# Mutating a minibinder against phosphoribosyl-AMP cyclohydrolase

The target was phosphoribosyl-AMP cyclohydrolase from Bacillus cereus.

Target sequence: MKPNFSKGLLPAVVIEEGTKEVLMLAYMNEEAYEKTLETKRTWFYSRSRRSLWNKGETSGNVQHVQSLYLDCDQDAIVVVVKQVGPACHTGEKTCFHYKII

Starting binder: GKEELIKILKEKFKELVKEVKNPEDLEVIALVKYEDNYYAVFRLDGKKGKDPSKYADLYLYGNIKVDENGNIIEVYIGYSPKQ

Predicted starting complex, target first:
């Protein structure tokens, strides 16, 4: 089953292997998705920059893809990764750092 | 169903997160399954929240982890600039 990019970008929910924590939310176009599969490193599409980006390419905080799942009901991508260093540009492990419960 | 679960999660998220005035204002970004858990990601336009003067230029994101029996295990939130 392949993602449906005909309506634009799809959300990619990045989950850490082992802990099962959501590290971040980003978006993929078809090219980012294909590069992610090819390289086993996460690639996303930046709407503000209108370009692809490879997570951690500059910082070294890379994400090694372990598995990838599609949710055909939601048109969302789940990317399970082994994260090197913090996932969020703030220096925190995740971009969802306010725990409510 | 899926729609029923989303409605329940939106109501629960509103109960837990004071910024949410109306659960119908929550956008469903994703509802995915990984292993035995579901993960819902919601987004709220800060203009529709309880303090729009403070948060008008932000989205509030919520990430809700749910076990296979429908019990909420974890809820995290984060704020992001609108881009």

All structures and effects on binding described here were computed, not measured.

## Trial 1: I29P

I29P was predicted to enhance affinity over the starting design. The binder's Ile29 sat in a loop against target Pro11 and Leu25, and proline kept only the Leu25 contact. However, binder Ala30 took over at Pro11, Val32 reached target Val13, and Lys2 formed a salt bridge with target Asp75. Proline restricts the backbone, which may have helped seat the adjoining strand. This variant became the incumbent, the design to beat.

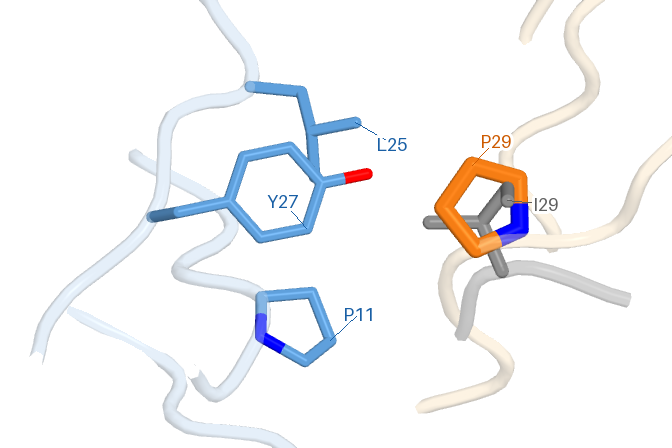
I29P beside target Pro11, Leu25 and Tyr27, with the old side chain gray, the new one orange and target residues blue. In every panel, a dashed line is a polar contact in that particular model; the text follows the consensus of the predictions, so the two can differ.

## Trial 2: Y34F and I77L

The binder with Y34F and I77L was expected to bind less tightly than the incumbent. In strand 1, Phe34 retained tyrosine's contacts with target Ile15, Tyr69 and Val80 and added Val78. In strand 4, Leu77 kept the backbone hydrogen bonds to target His97 and Tyr98 and the contact with Ile100, but stopped packing against Tyr98. Binder Glu35 and Tyr39 also lost contacts with target Lys20. Either the missing hydroxyl or leucine's different branching could have been responsible.

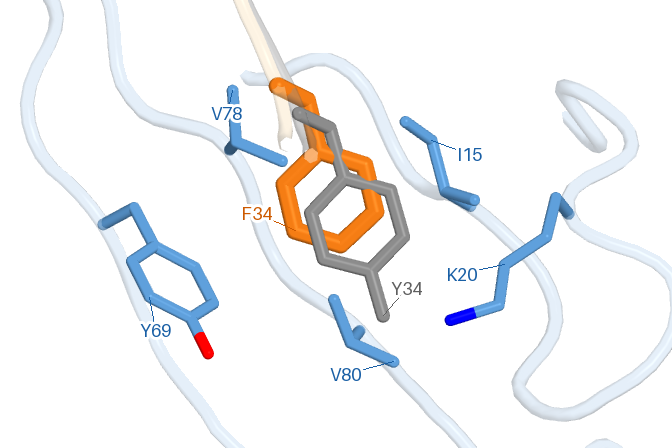
Y34F among target Ile15, Lys20, Tyr69, Val78 and Val80.

## Trial 3: G62Y and G78F

In this binder, G62Y with G78F sharply reduced predicted binding. Gly62 in strand 3 had grazed target Phe96, while Gly78 in strand 4 lay lightly against target Cys95, Phe96 and Tyr98. The mutant could not be placed reliably on the target, so its contacts were unknown. Possibly there was no room for an aromatic ring at one or both sites.

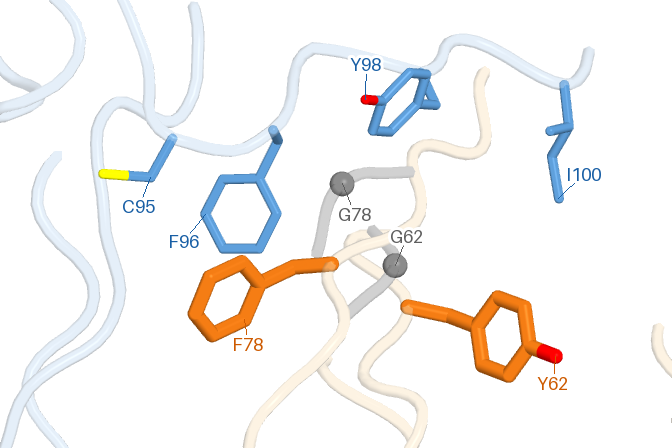
G78F and G62Y with target Cys95, Phe96, Tyr98 and Ile100.

## Trial 4: L16Q

Introducing L16Q decreased the binder's computed affinity. Leu16 in helix 1 rested against target Ile101, as did its replacement, and binder Arg43 even gained a hydrogen bond to target Tyr27. The likely cost was chemical: a polar amide is a poorer partner for isoleucine than leucine's hydrocarbon side chain.

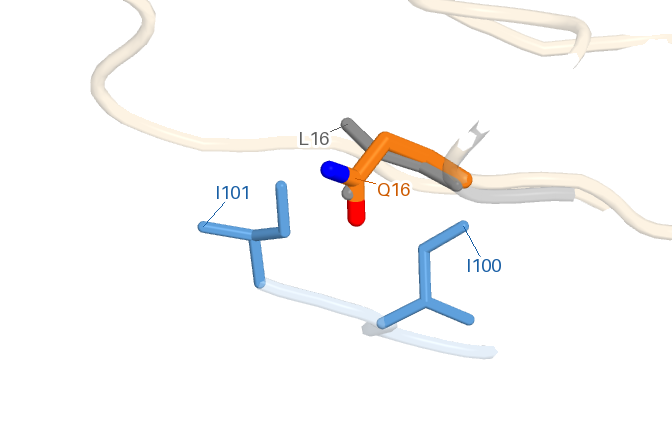
L16Q next to target Ile100 and Ile101.

## Trial 5: K33I and V75R

The prediction for K33I with V75R was lower affinity. Binder position 33, in strand 1, only brushed target Val78 with either residue. In strand 4, Val75 had met target Ile100 and Ile101 through both packing and backbone hydrogen bonds. Arginine kept the packing but lost the bond to Ile101, and binder Val41 came away from target Phe96. A long, charged residue may have frayed the strand pairing, although K33I could also have contributed.

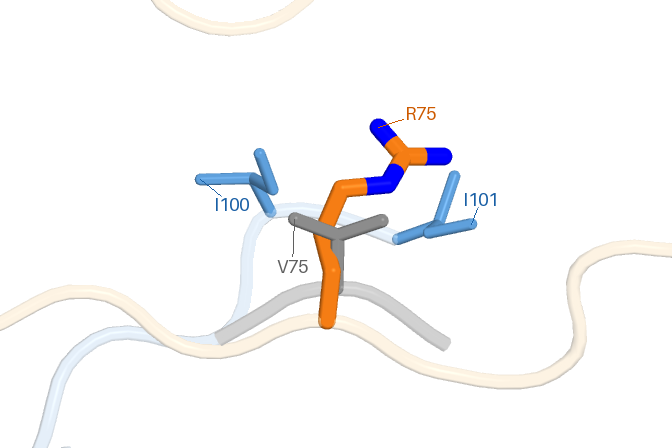
V75R alongside target Ile100 and Ile101.

## Trial 6: G62N and V75I

When G62N and V75I were introduced, the modelled complex was much weaker. Asn62 packed against target Val22, where glycine had only skimmed Phe96. Ile75 still touched target Ile100 and Ile101 but lost the backbone bond to the latter. New contacts appeared, including a backbone bond from binder Gln83 to target Arg47, but binder Lys2, Pro29 and Val32 let go of target Asp75, Leu25 and Val13, respectively. Added bulk at either site may have disturbed the fit across the sheet.

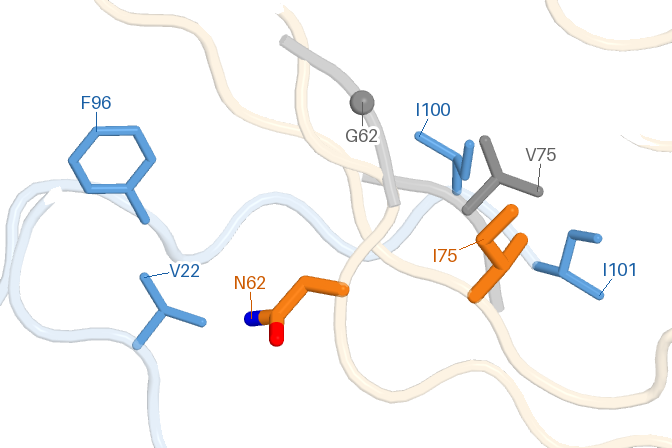
V75I and G62N with target Val22, Phe96, Ile100 and Ile101, the old binder superimposed on the new pose.

## Trial 7: G78L

G78L came out as strongly affinity-reducing in the prediction. Leucine packed against target Cys95 and Phe96, which glycine had hardly touched. Meanwhile, binder Val32 traded target Val13 for Asp71, Val41 lost target Phe96, and Val75 lost its backbone bond to target Ile101. This single mutation suggested that a side chain at position 78 acts as a wedge, making local contacts while prying others apart.

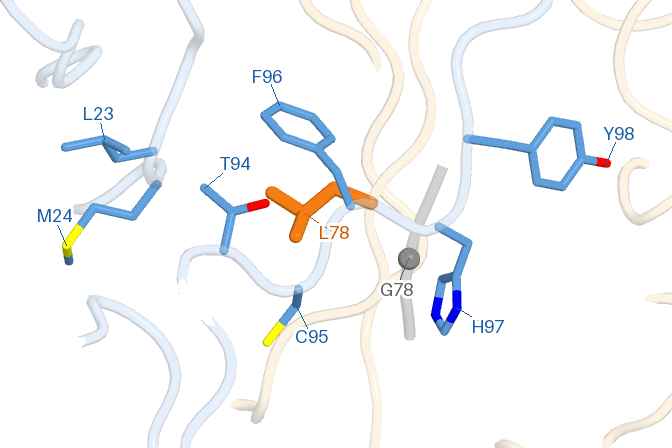
G78L amid target Leu23, Met24, Thr94, Cys95, Phe96, His97 and Tyr98.

## Trial 8: Q83M

With Q83M, the binder was expected to bind about as well as the incumbent. Its last residue sat in a loop and made only glancing contact with target Ser48, whether glutamine or methionine. A more hydrophobic side chain presumably had little to bury itself against there. The mutation was not kept.

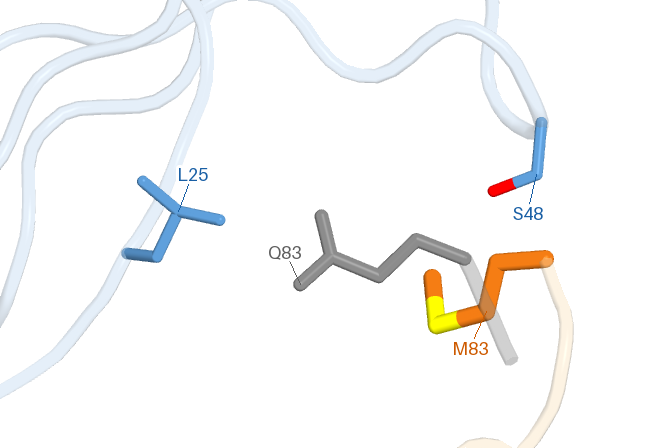
Q83M near target Leu25 and Ser48.

## Trial 9: A30S and L31G

Together, A30S and L31G greatly reduced computed binding. In strand 1, Ala30 had rested on target Pro11, whereas serine merely skirted target Asp71, Asp75 and Ala76. Position 31 stayed in marginal contact with Asp71. The binder shifted and found some new contacts, but its Lys2 lost salt bridges to target Asp73 and Asp75, and its Pro29 left target Leu25. Serine's polarity, glycine's flexibility or both may have unsettled the start of the strand.

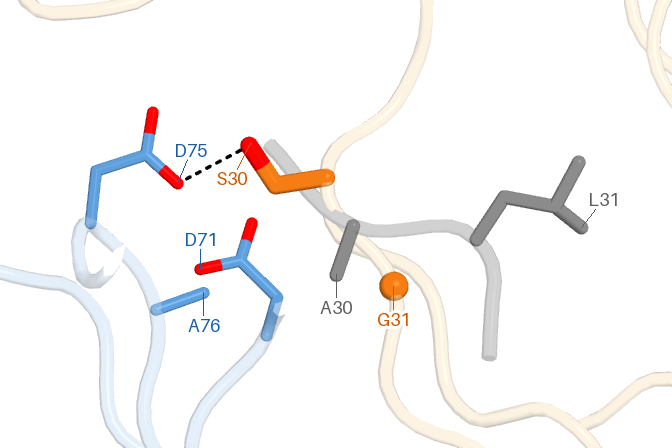
A30S and L31G with target Asp71, Asp75 and Ala76, the old binder superimposed on the new pose.

## Trial 10: G62V

Introducing G62V lowered predicted affinity. Glycine's faint contact with target Phe96 disappeared, and valine found no consistent partner. Binder Val41, in strand 2, also lost its packing against target Val13 and Leu25. Valine usually suits a strand, but here its bulk probably disturbed the surrounding fit with nothing in return.

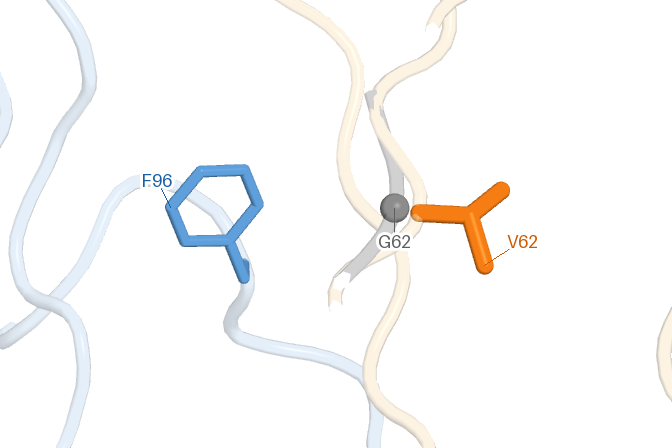
G62V near target Phe96.

## Trial 11: Y34V and E74Y

For Y34V with E74Y, the computed verdict was a large loss of affinity. Val34 touched target Tyr69 and Val78 but no longer reached Ile15 or Val80, and binder Ala30 and Val41 lost target Pro11 and Val13. In strand 4, Glu74 had grazed target Lys99 and Ile101, and tyrosine did no more than graze Lys20, Glu21, Val22 and Ile101. Valine seemed too short to span the patch that Tyr34 covered, though it was not tested alone.

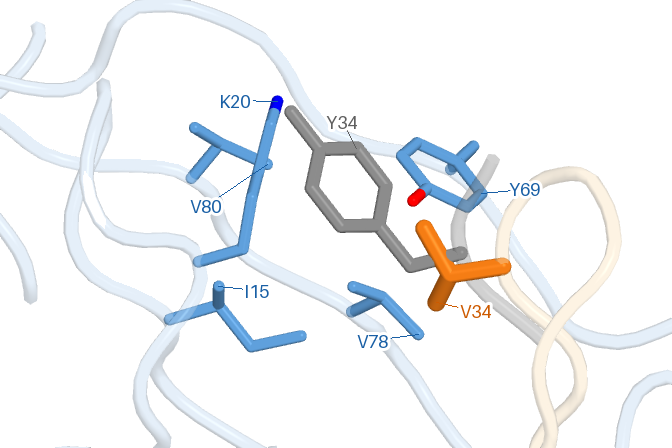
Y34V facing target Ile15, Lys20, Tyr69, Val78 and Val80.

## Trial 12: V32L and V75F

Once V32L and V75F were in place, the predicted complex was far weaker. Both kept their partners: target Val13 and Val78 for position 32 in strand 1, and target Ile100 and Ile101 for position 75. Elsewhere, target Pro11 passed from binder Ala30 to Pro29, binder Lys2 lost target Asp75, and binder Val41 lost target Phe96. With some gains offsetting these losses, the contacts did not clearly explain so large a drop. Crowding was one possibility.

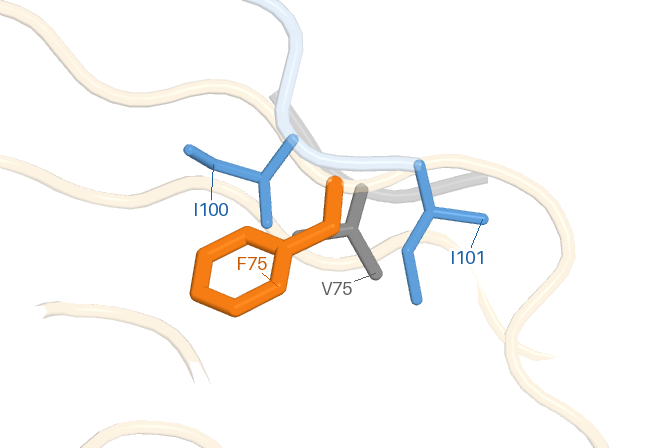
V75F beside target Ile100 and Ile101.

## Trial 13: G78D

G78D was predicted to be severely affinity-reducing. Like glycine, aspartate made only slight contact, in its case with target Phe96 and His97. Binder Val32, Val41 and Ile77 lost their packing on target Val13, Phe96 and Tyr98, respectively. Since nonpolar leucine had also fared badly here, a need for glycine's size or backbone freedom was a likelier explanation than charge alone.

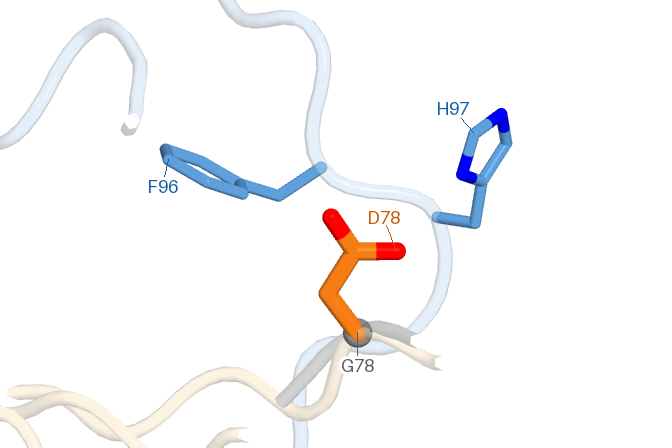
G78D with target Phe96 and His97, the old binder superimposed on the new pose.

## Trial 14: E35M and G78I

The binder carrying E35M and G78I was expected to bind far less tightly than the incumbent. Methionine removed the charge that let Glu35, in a loop, form a salt bridge with target Lys20. Isoleucine added bulk where Gly78 had lain close to target Cys95, Phe96 and Tyr98. No dependable bound structure emerged, but the earlier single mutations at position 78 made G78I the stronger suspect.

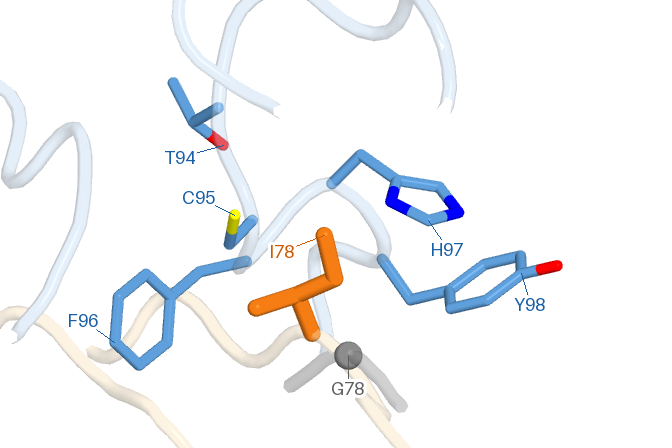
G78I with target Thr94 through Tyr98, the variant superimposed on the earlier design's pose.

## Trial 15: E35G and I77V

In this binder, E35G with I77V left predicted binding essentially unchanged. Gly35 gave up the salt bridge and packing with target Lys20, although binder Tyr34 picked up contact with that lysine. Val77 preserved isoleucine's backbone bonds to target His97 and Tyr98 and its packing on Tyr98 and Ile100. Either the salt bridge mattered little or the two mutations offset each other. The I29P variant remained the incumbent.

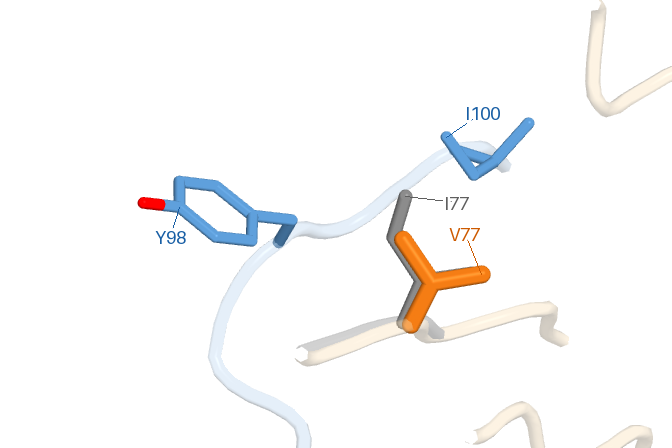
I77V against target Tyr98 and Ile100.

## Trial 16: E74S and I77V

Introducing E74S and I77V increased computed affinity. Val77 again retained isoleucine's contacts, perhaps because both branch at the beta carbon, unlike leucine. Ser74 only brushed target Ile101, where glutamate had also brushed Lys99. Binder Lys65 gained a hydrogen bond to the backbone of target Lys20, while binder Val41 lost target Leu25.

Removing a negative charge in the vicinity of target Glu21 may have helped, but neither mutation was tested alone. Both joined I29P in the new incumbent.

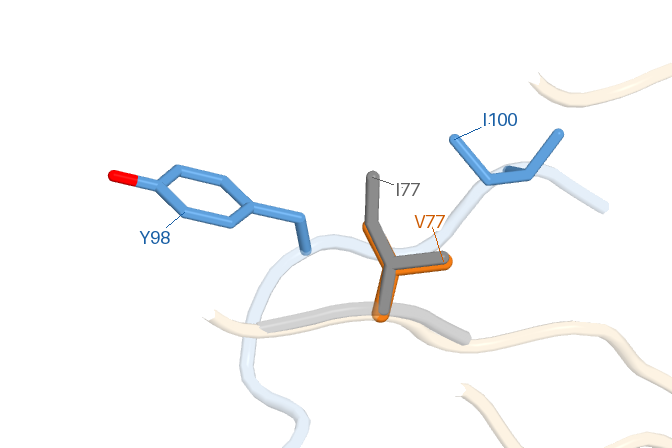
I77V with target Tyr98 and Ile100.

## Trial 17: L16Q and Y34L

The prediction for L16Q with Y34L was a steep fall in affinity. In the incumbent, Leu16 lightly touched target Ile100 and Ile101, while Tyr34 spread across target Ile15, Tyr69, Val78 and Val80. The mutant's placement was too uncertain to read contacts from. L16Q had already been unfavorable alone, and losing the broad ring at position 34 plausibly added to the damage.

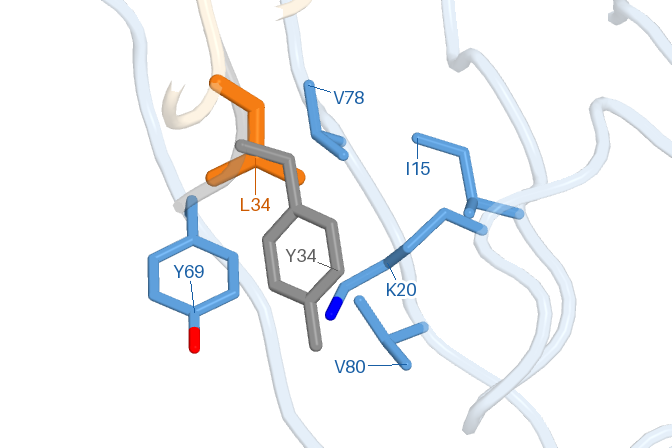
Y34L among target Ile15, Lys20, Tyr69, Val78 and Val80.

## Trial 18: E4K and N63Y

When E4K and N63Y were introduced, the modelled complex was tighter. Binder position 4, in helix 1, had no lasting target contact before or after. In strand 3, Tyr63 kept asparagine's packing against target Val22 and Phe96 and added hydrogen bonds to target Glu21 and the backbone of Val22. Glu21 also gained a salt bridge from binder Lys65 and a hydrogen bond from binder Ser74.

Tyrosine's combination of ring and hydroxyl appeared well suited to this partly nonpolar, partly charged surface, although an indirect effect of E4K could not be excluded. Both mutations were kept.

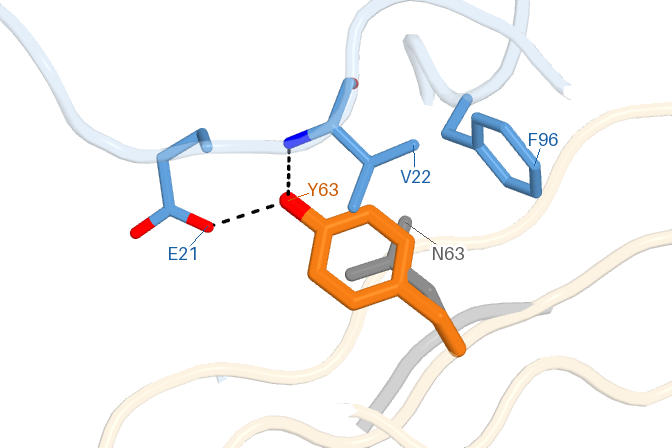
N63Y beside target Glu21, Val22 and Phe96.

## The final design and what this target wants

The best design carried E4K, I29P, N63Y, E74S and I77V, and was predicted to bind far better than the starting binder.

Final sequence: GKEKLIKILKEKFKELVKEVKNPEDLEVPALVKYEDNYYAVFRLDGKKGKDPSKYADLYLYGYIKVDENGNIISVYVGYSPKQ

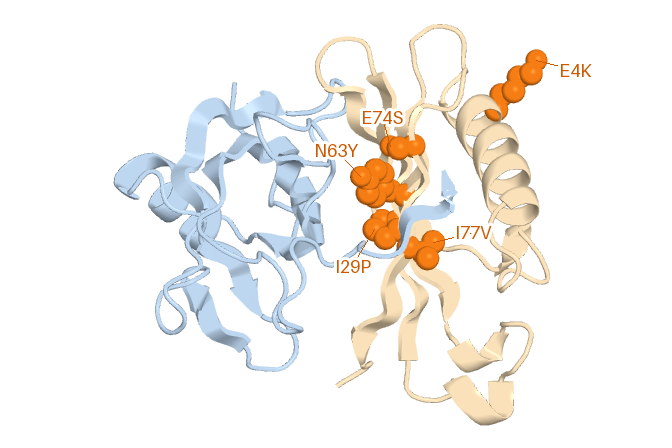
The final complex, with the target pale blue, the binder pale orange and the side chains that differ from the start as orange spheres.

The predictions favored a binder whose strand 4 paired with the target's backbone between His97 and Ile101, using compact, beta-branched side chains: valine at 75, and valine or isoleucine at 77. Nonpolar Leu16 was preferred to glutamine beside target Ile101. Across the rest of the hydrophobic face, binder Pro29, Ala30, Val32 and Val41 covered target Leu25, Pro11, Val13, Val78 and Phe96, while binder Tyr34 spanned target Ile15, Tyr69, Val78 and Val80.

At the polar edges, the favored design surrounded target Glu21 with binder Tyr63, Lys65 and Ser74, and offered binder Lys2 to target Asp71, Asp73 and Asp75. Binder position 83, and possibly 35, looked more forgiving.

The clearest thing to avoid was a side chain at binder Gly78 or Gly62, where every replacement tried came with weaker predicted binding. Variants that enlarged Val32 or Val75, replaced Tyr34, or put serine and glycine at 30 and 31 also fared worse, though that evidence came from paired mutations. Overall, the predictions favored preserving the close hydrophobic fit and adding hydrogen bonds and salt bridges around it.